This site posed a problem of mixed chemistry. A binder had to pair with the backbone of an exposed strand and cover the aromatic and aliphatic side chains around it, while accommodating acidic groups on either side that are costly to pull out of water. The target was a sigma 54-interacting transcriptional regulator from Bacillus, possibly a single domain of it.

Target sequence: MAKQFTKNDQPVLITGEIGTGKSRFAQEMAHSFAAQASMKYIYCPIVDEVTLQEAFTHAANHVLYLDEVSAFSIPMQHQVIRFLEDSPATKIIASSSLSLEAMSVSSSFLPELFYRLNVLHIP

Starting minibinder, 69 residues: MDYELELLETREEGDIYLAEFRLGEDYFFEAAIKDDKLLGFTSEDIDDFSREELREIAERIVEEYKKNQ

In silico complex, binder last:
């Protein structure tokens, strides 16, 4: 079923609390999309603006798995938006245990980034 | 996670370092590092790990890399 959800280039957004049983399903989905490219895992809470830019610079030939994307500061969220615009062929899989929609309402997460990531949503 | 994480080697590739780590006996990770910061990592066995395990691996890679500098 996972292989029926997206074309190669569409972002995937995976949401749900850690430990709800969805993390293995979400990972299986991510791996299915990365079958022909190496998946690079990025744990967003330990990444800063400079590090994120460097990771994007070296993203060629990878599927990027951005785990807990809600942890990015507003400037870093803008970096993701720019990357999505500049490198549309690079597959991005993002996850969040926090509600990005709720964070958008409270201005902690950019509505534009939420909209761009929420192409294929796995609740 | 009880498995031991060990830095095996580091090589320069362009303006970053690629550091190879072993977890336990059979799992290998290649971490991309610049200025002592983890840019991300790959592994052929990445889908053998839960999301929680991958987070722990990421944190431990940073710790182990810094211990060896």
């Amino acid at each position: 079923m996972a292989k029926q959800f997206t074309k190669n280039d569409q972002p995937v957004l995976i949401t749900g609390e850690i430990g709800t049983g969805k993390s293995r399903f979400a990972q299986e989905m991510a791996h299915s999309f990365a079958a022909q490219a190496s998946m690079k895992y990025i744990y967003c809470p330990i990444v800063d603006e400079v590090t994120l830019q460097e990771a994007f610079t070296h993203a060629a030939n990878h599927v990027l798995y951005l785990d807990e994307v809600s942890a990015f500061s507003i400037p870093m969220q803008h970096q993701v938006i720019r990357f999505l615009e500049d490198s549309p062929a690079t597959k991005i899989i993002a996850s969040s245990s926090l509600s990005l929609e709720a964070m958008s309402v409270s201005s902690s997460f950019l509505p534009e980034l939420f909209y761009r990531l929420n192409v294929l949503h796995i609740p | 996670m009880d498995y031991e994480l060990e830095l095996l080697e580091t090589r320069e590739e362009g303006d970053i370092y690629l550091a190879e780590f072993r977890l336990g006996e059979d799992y290998f990770f290649e971490a991309a590092i610049k200025d002592d910061k983890l840019l991300g990592f790959t592994s052929e066995d990445i889908d053998d790990f839960s999301r929680e395990e991958l987070r722990e691996i990421a944190e431990r890679i940073v710790e182990e890399y810094k211990k060896n500098q």

In the starting model, the binder's fourth strand paired with the target's backbone at Tyr41. On one side, the binder's sheet met a target helix carrying Thr51, Glu54, Ala55 and His58. On the other, the binder's first helix lay across target Tyr41 and Tyr43 and reached the acidic pair Asp67 and Glu68.

All structures and binding effects described here were computed, not measured. In each round, a script edited the binder, starting from the best design so far, and the result was compared with that design.

## Round 1: Arg55His

Arg55, in the binder's first helix, lay against target Ile18, Tyr43 and Glu68 and formed salt bridges with Asp67 and Glu68. Replacing it with histidine was expected to reduce affinity, and the edit was dropped. The variant had no reliable bound arrangement. In this background, the shorter, mostly neutral side chain may have been unable to make up for the arginine's contacts.

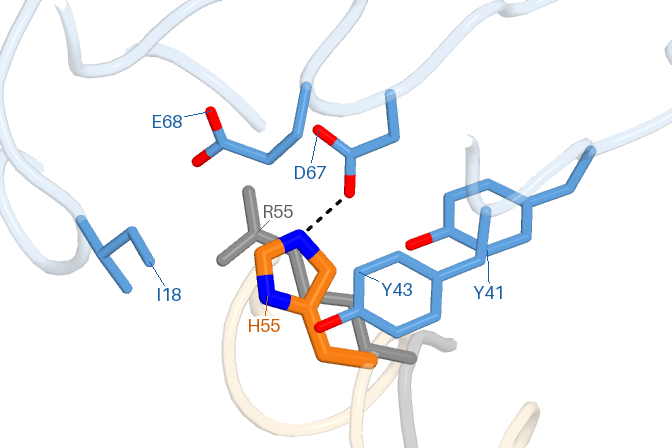
Binder edit Arg55His, with the old side chain in gray, the new one in orange, and target Ile18, Tyr41, Tyr43, Asp67 and Glu68 in blue. Only one of the repeated predictions is pictured each time, with dashes for its possible hydrogen bonds; the description keeps to bonds found in a majority of the models.

## Round 2: Leu39Lys

Leu39, on the binder's fourth strand, rested on target Thr51, Glu54 and Ala55. Lysine here was expected to reduce affinity sharply, so leucine stayed. The variant could not be placed on the target with confidence. Although lysine might have paired with target Glu54, the position probably depended on leucine's close nonpolar fit against the helix.

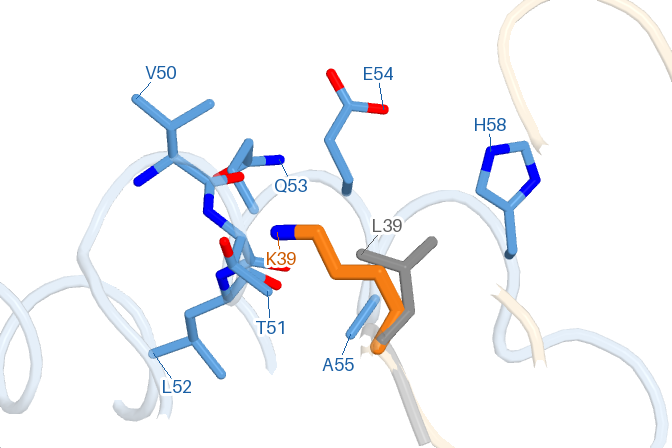
Leu39Lys, overlaid on the earlier design's pose, with target Thr51, Glu54, Ala55 and His58.

## Round 3: Phe49Ile + Glu59Asp

Binder Phe49 sat in a loop without a lasting target contact, while Glu59, in the first helix, leaned on target Tyr43. A large reduction in affinity was expected from the pair, and neither was kept. No dependable complex emerged. Aspartate may have been too short to reach the tyrosine, or the phenylalanine may have supported the binder's own fold; the two effects could not be separated.

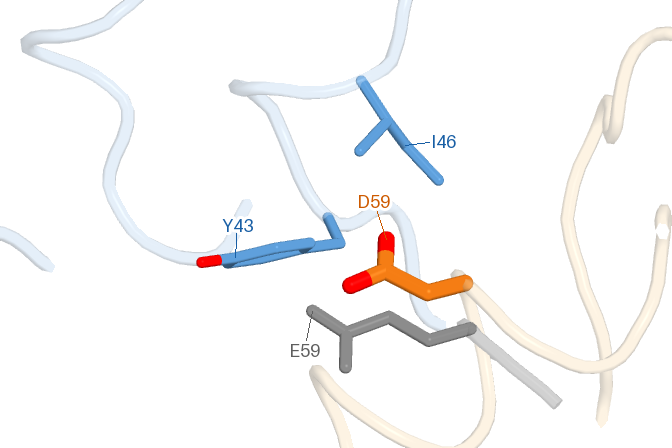
Glu59Asp beside target Tyr43 and Ile46.

## Round 4: Ala58Ser

Ala58, in the binder's first helix, only grazed target Tyr41, Tyr43 and Ile46. Serine was expected to enhance affinity, and it was carried forward. It touched the same three residues just as lightly, while contact with target Ile18 passed from binder Arg55 to Arg51. That exchange suggested a small shift of the helix, but the contacts did not explain the gain.

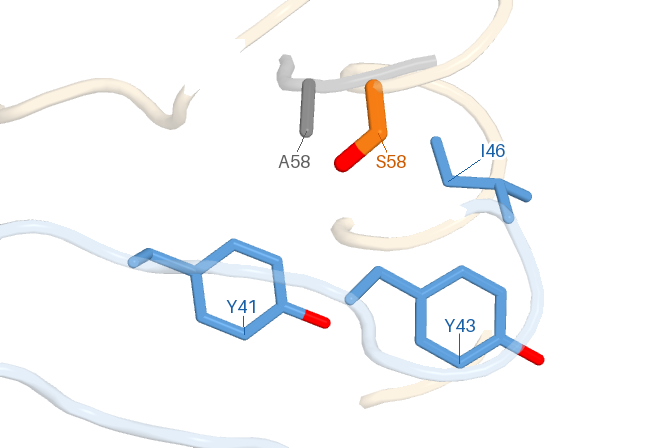
Ala58Ser with target Tyr41, Tyr43 and Ile46.

## Round 5: Lys37Leu + Leu54Phe

Lys37, on the binder's fourth strand, formed a salt bridge with target Asp48 and touched Thr51. Binder Leu54, in the first helix, sat against target Tyr41. Together the edits were expected to reduce affinity greatly, and both were discarded. The binding mode became uncertain. Leucine could not preserve the salt bridge, and phenylalanine may have crowded the tyrosine, but this round could not divide the blame.

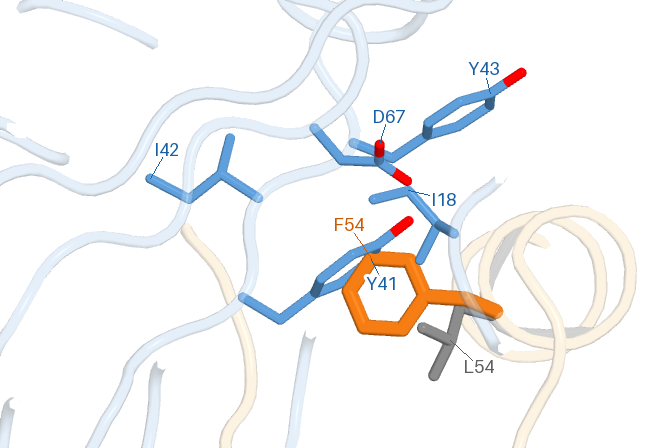
Leu54Phe, superimposed on the earlier design's pose, with target Ile18, Tyr41, Ile42, Tyr43 and Asp67.

## Round 6: Arg55His

In the binder that now carried Ser58, Arg55 rested against target Tyr43. This time histidine was expected to enhance affinity, and the variant became the best design so far. His55 contacted target Ile18, Tyr43 and Glu68 and hydrogen-bonded to Asp67. Binder Ser58 and Glu59 gained contact with target Tyr43, and binder Arg51 traded target Ile18 for Ser23.

Only Ser58 distinguished this variant from that of round 1, so the value of histidine depended on a neighbor one helical turn away. Perhaps the two together let the helix settle where a compact ring could both cover the tyrosine and reach the aspartate.

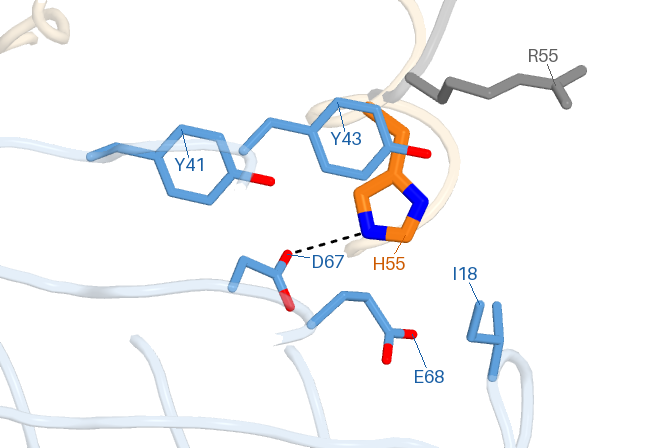
Arg55His among target Ile18, Tyr41, Tyr43, Asp67 and Glu68.

## Round 7: Leu54Phe

Binder Leu54, still against target Tyr41, was now edited alone. Affinity was expected to fall steeply, and leucine was retained. No trustworthy placement was found for the variant. A rigid aromatic ring was probably too bulky for the space between the binder's helix and the tyrosine. This edit could have accounted for round 5, which left the importance of binder Lys37 unresolved.

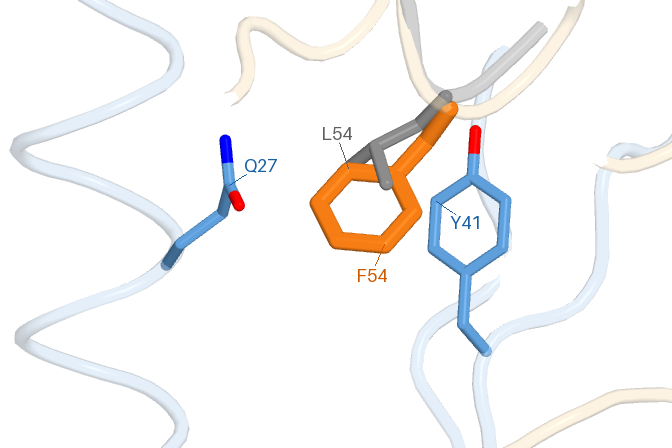
Leu54Phe, laid onto the earlier design's pose, with target Gln27 and Tyr41.

## Round 8: Ile16Tyr + Ser58Ala

Ile16, on the binder's second strand, touched target His58, and binder Ser58 lay against target Tyr43. The combination was expected to reduce affinity severely and was set aside. The model gave no clear bound position. Restoring alanine recreated the binder's His55 and Ala58 pairing from round 1, a plausible source of the loss, although the larger side chain at position 16 could also have contributed.

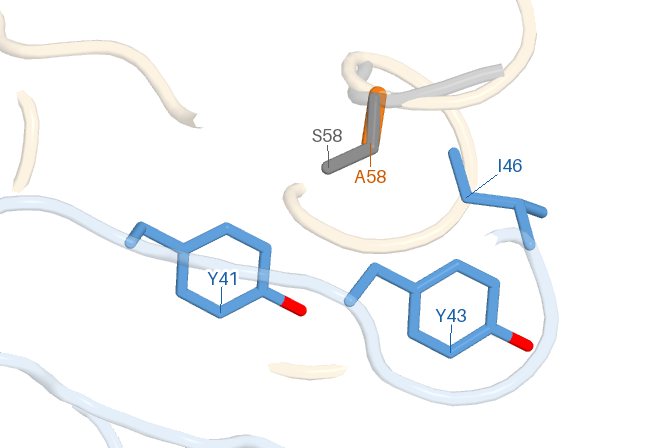
Ser58Ala near target Tyr41, Tyr43 and Ile46.

## Round 9: Leu39Ile

Binder Leu39, in contact with target Thr51, Glu54 and Ala55, was exchanged for its isomer. This was expected to reduce affinity by a wide margin, so leucine remained. As with lysine, no convincing complex formed in the model. Hydrophobicity alone was apparently insufficient: isoleucine branches closer to the backbone and may not have matched the helix surface that leucine reached.

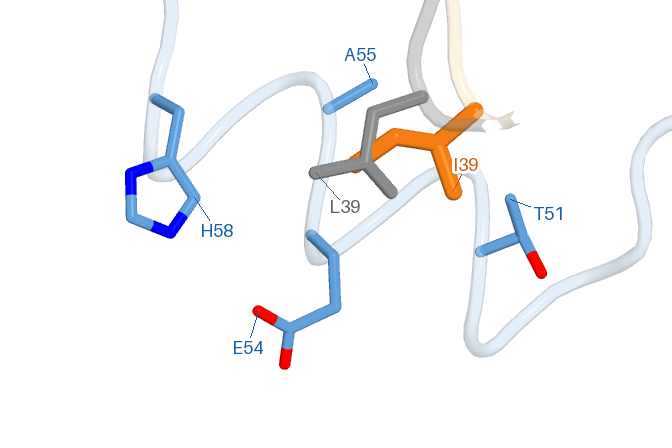
Leu39Ile facing target Thr51, Glu54, Ala55 and His58.

## Round 10: Lys34Pro + Asp48Gln

Lys34, on the binder's third strand, lay along target Glu54 and formed a salt bridge with it. Binder Asp48, in a loop, merely brushed target Arg24. The expected result was much lower affinity, and both edits were rejected. The variant's position on the target was unresolved. Proline seemed the likelier cause, since it removes both the charge and a backbone hydrogen-bond donor and suits strands poorly, but it was not tested alone.

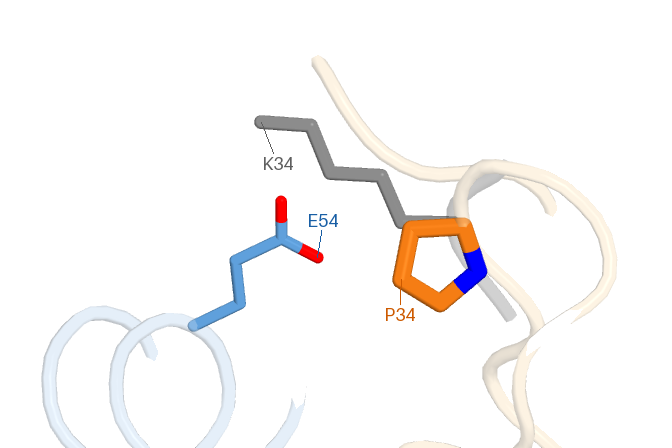
Lys34Pro with target Glu54.

## Round 11: Ile16Tyr + Phe41Ile

Binder Ile16 touched target His58. Phe41, on the binder's fourth strand, lay against target Tyr41 and shared a backbone hydrogen bond with it. These edits were expected to reduce affinity, and neither went forward. Both new residues kept their predecessors' interactions, so the contacts offered no explanation. A poorer fit at either position was possible.

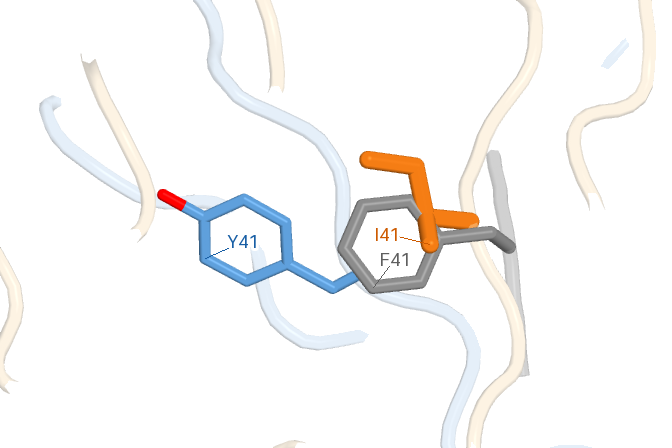
Phe41Ile next to target Tyr41.

## Round 12: Gly40Phe

Gly40, on the binder's fourth strand, made only glancing contact with target Lys40, Tyr41 and Ile42. Phenylalanine was expected to enhance affinity and joined the best design so far. Its ring reached Lys40 and Ile42 on the target's strand and Ala55 and His58 on the target's helix. It probably filled space that glycine had left open, burying nonpolar surface between the two. That apparently outweighed the loss of a hydrogen bond from binder Arg51 to target Ser95 and of contact between binder His55 and target Ile18.

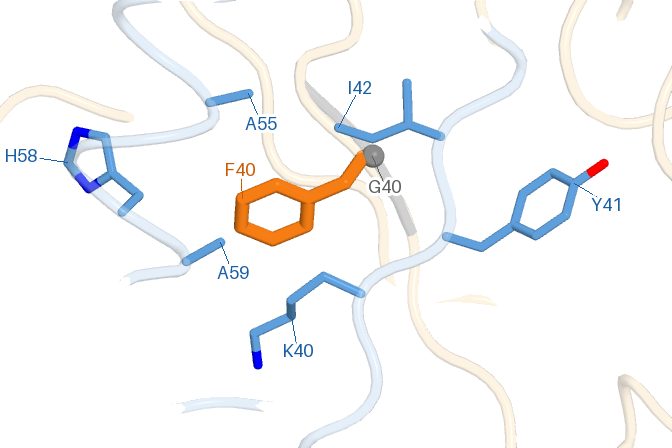
Gly40Phe with target Lys40, Tyr41, Ile42, Ala55, His58 and Ala59.

## Round 13: Phe40Ser

Binder Phe40 spanned target Lys40, Ile42, Ala55 and His58. With serine in its place, affinity was expected to drop, so phenylalanine was kept. Serine reached only target Lys40. Binder Ala32 picked up a contact with target His58, while binder Asp15 lost its hydrogen bond to that residue. With glycine and serine both trailing phenylalanine, the position seemed to reward nonpolar bulk.

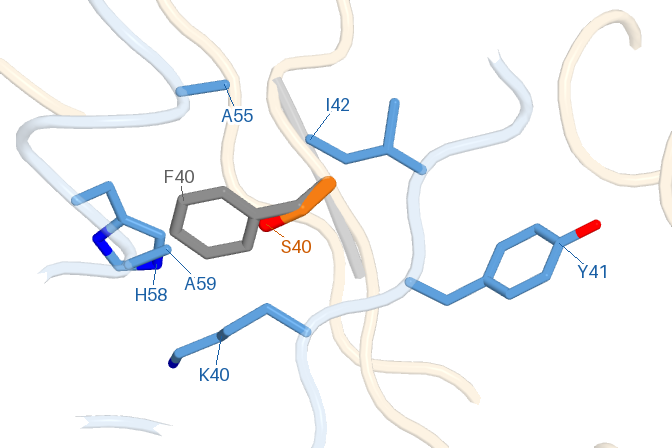
Phe40Ser with target Lys40, Tyr41, Ile42, Ala55, His58 and Ala59.

## Round 14: Arg51Gln + Val62Glu

Arg51, in the binder's first helix, formed salt bridges with target Asp67 and Glu68, touched Ile18 and hydrogen-bonded to the backbone of Gly16. Val62, farther along the binder's helix, skimmed target Ile46. The pair was expected to enhance affinity, and both edits were adopted.

Binder Gln51 lay against target Ile18 and Asp67 and hydrogen-bonded to Lys22, Asp67 and Glu68, whereas binder Glu62 still only skimmed target Ile46. An amide both donates and accepts hydrogen bonds, so it may have suited this cluster of one lysine and two acids better than arginine did. The visible changes centered on Gln51, but neither edit was isolated.

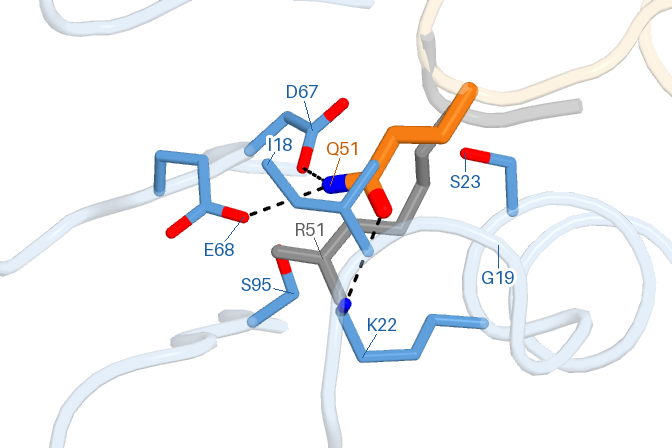
Arg51Gln amid target Ile18, Lys22, Ser23, Asp67, Glu68 and Ser95.

## Round 15: Glu44Gln

Glu44, in a binder loop, was in marginal contact with target His31 and Ser38. Glutamine was expected to leave affinity about the same and was not taken up. It made no persistent contact with the target, suggesting that charge at this peripheral position mattered little.

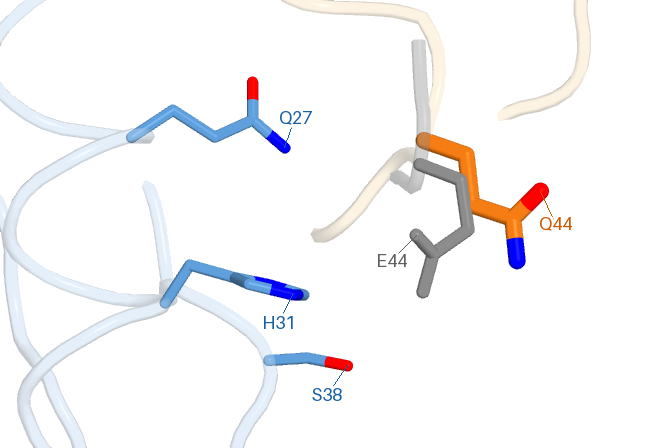
Glu44Gln with target Gln27, His31 and Ser38.

## Round 16: Phe41Met

Binder Phe41 met target Tyr41 through both packing and a backbone hydrogen bond. Little change in affinity was expected from methionine, and phenylalanine stayed. Methionine preserved both interactions. The backbone bond needed no particular side chain, and a flexible nonpolar one could apparently cover the tyrosine about as well as a ring.

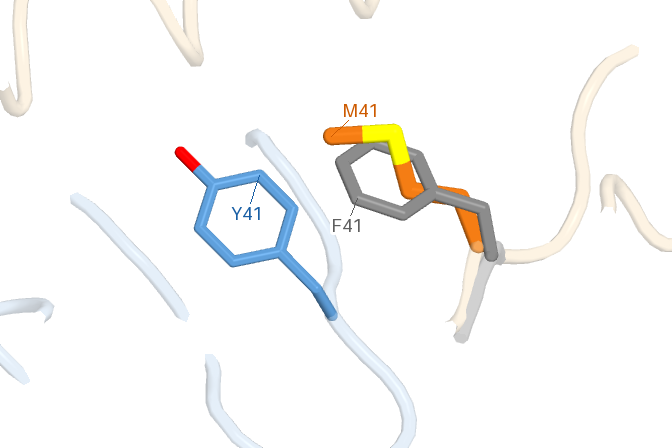
Phe41Met beside target Tyr41.

## Round 17: Asp15Arg

Asp15, in a binder loop, hydrogen-bonded to target His58 and sat near the like charge of target Glu54. Reversing its charge left the expected affinity essentially unchanged, so aspartate remained. Arginine found no stable target partner, though binder Ile46 gained a contact with target Gln27. Relief of the repulsion may have roughly offset the lost hydrogen bond.

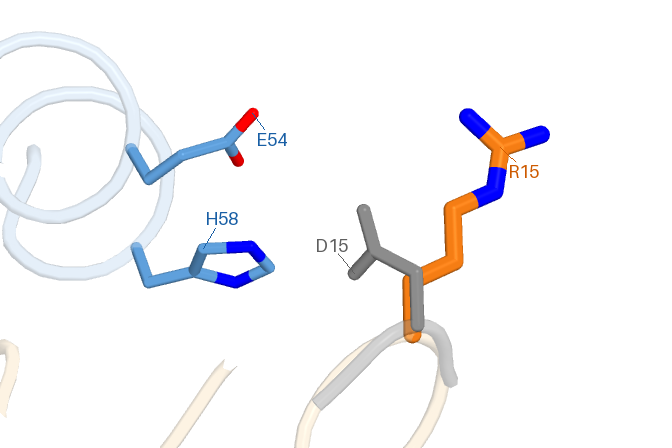
Asp15Arg with target Glu54 and His58.

## The final design

The overall best design came from round 14 and carried Gly40Phe + Arg51Gln + Arg55His + Ala58Ser + Val62Glu. Together these edits were expected to enhance affinity greatly over the start, and the interface was predicted with confidence.

Final sequence: MDYELELLETREEGDIYLAEFRLGEDYFFEAAIKDDKLLFFTSEDIDDFSQEELHEISERIEEEYKKNQ

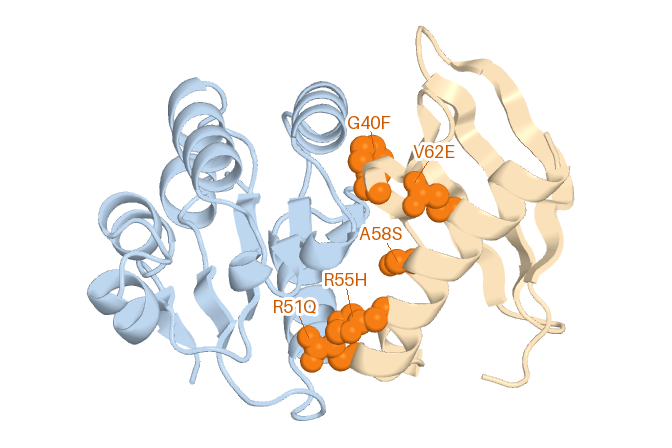
The whole final complex, with the target in pale blue, the binder in pale orange and the side chains that differ from the start as orange spheres.

## What this target wanted from a binder

The predictions favored a binder strand paired with target Tyr41 and lined with well-fitted nonpolar side chains: leucine at binder position 39, a large ring at 40 to bridge the target's strand and helix, and phenylalanine or methionine at 41. On the binder's helix, they favored Leu54 against target Tyr41, and His55 together with Ser58 over target Tyr43. Near target Lys22, Asp67 and Glu68, hydrogen bonding from binder Gln51 and His55 could replace arginine salt bridges, although Gln51 was only assessed alongside Glu62. Binder Lys34 and Lys37 retained salt bridges to target Glu54 and Asp48, and binder Ile16 stayed against target His58, but none was edited alone.

The predictions argued against lysine or branching near the backbone at binder position 39, a small residue at 40, an aromatic ring at 54, and histidine at 55 with alanine at 58. The charge changes tried at binder loop positions 15 and 44 made little predicted difference.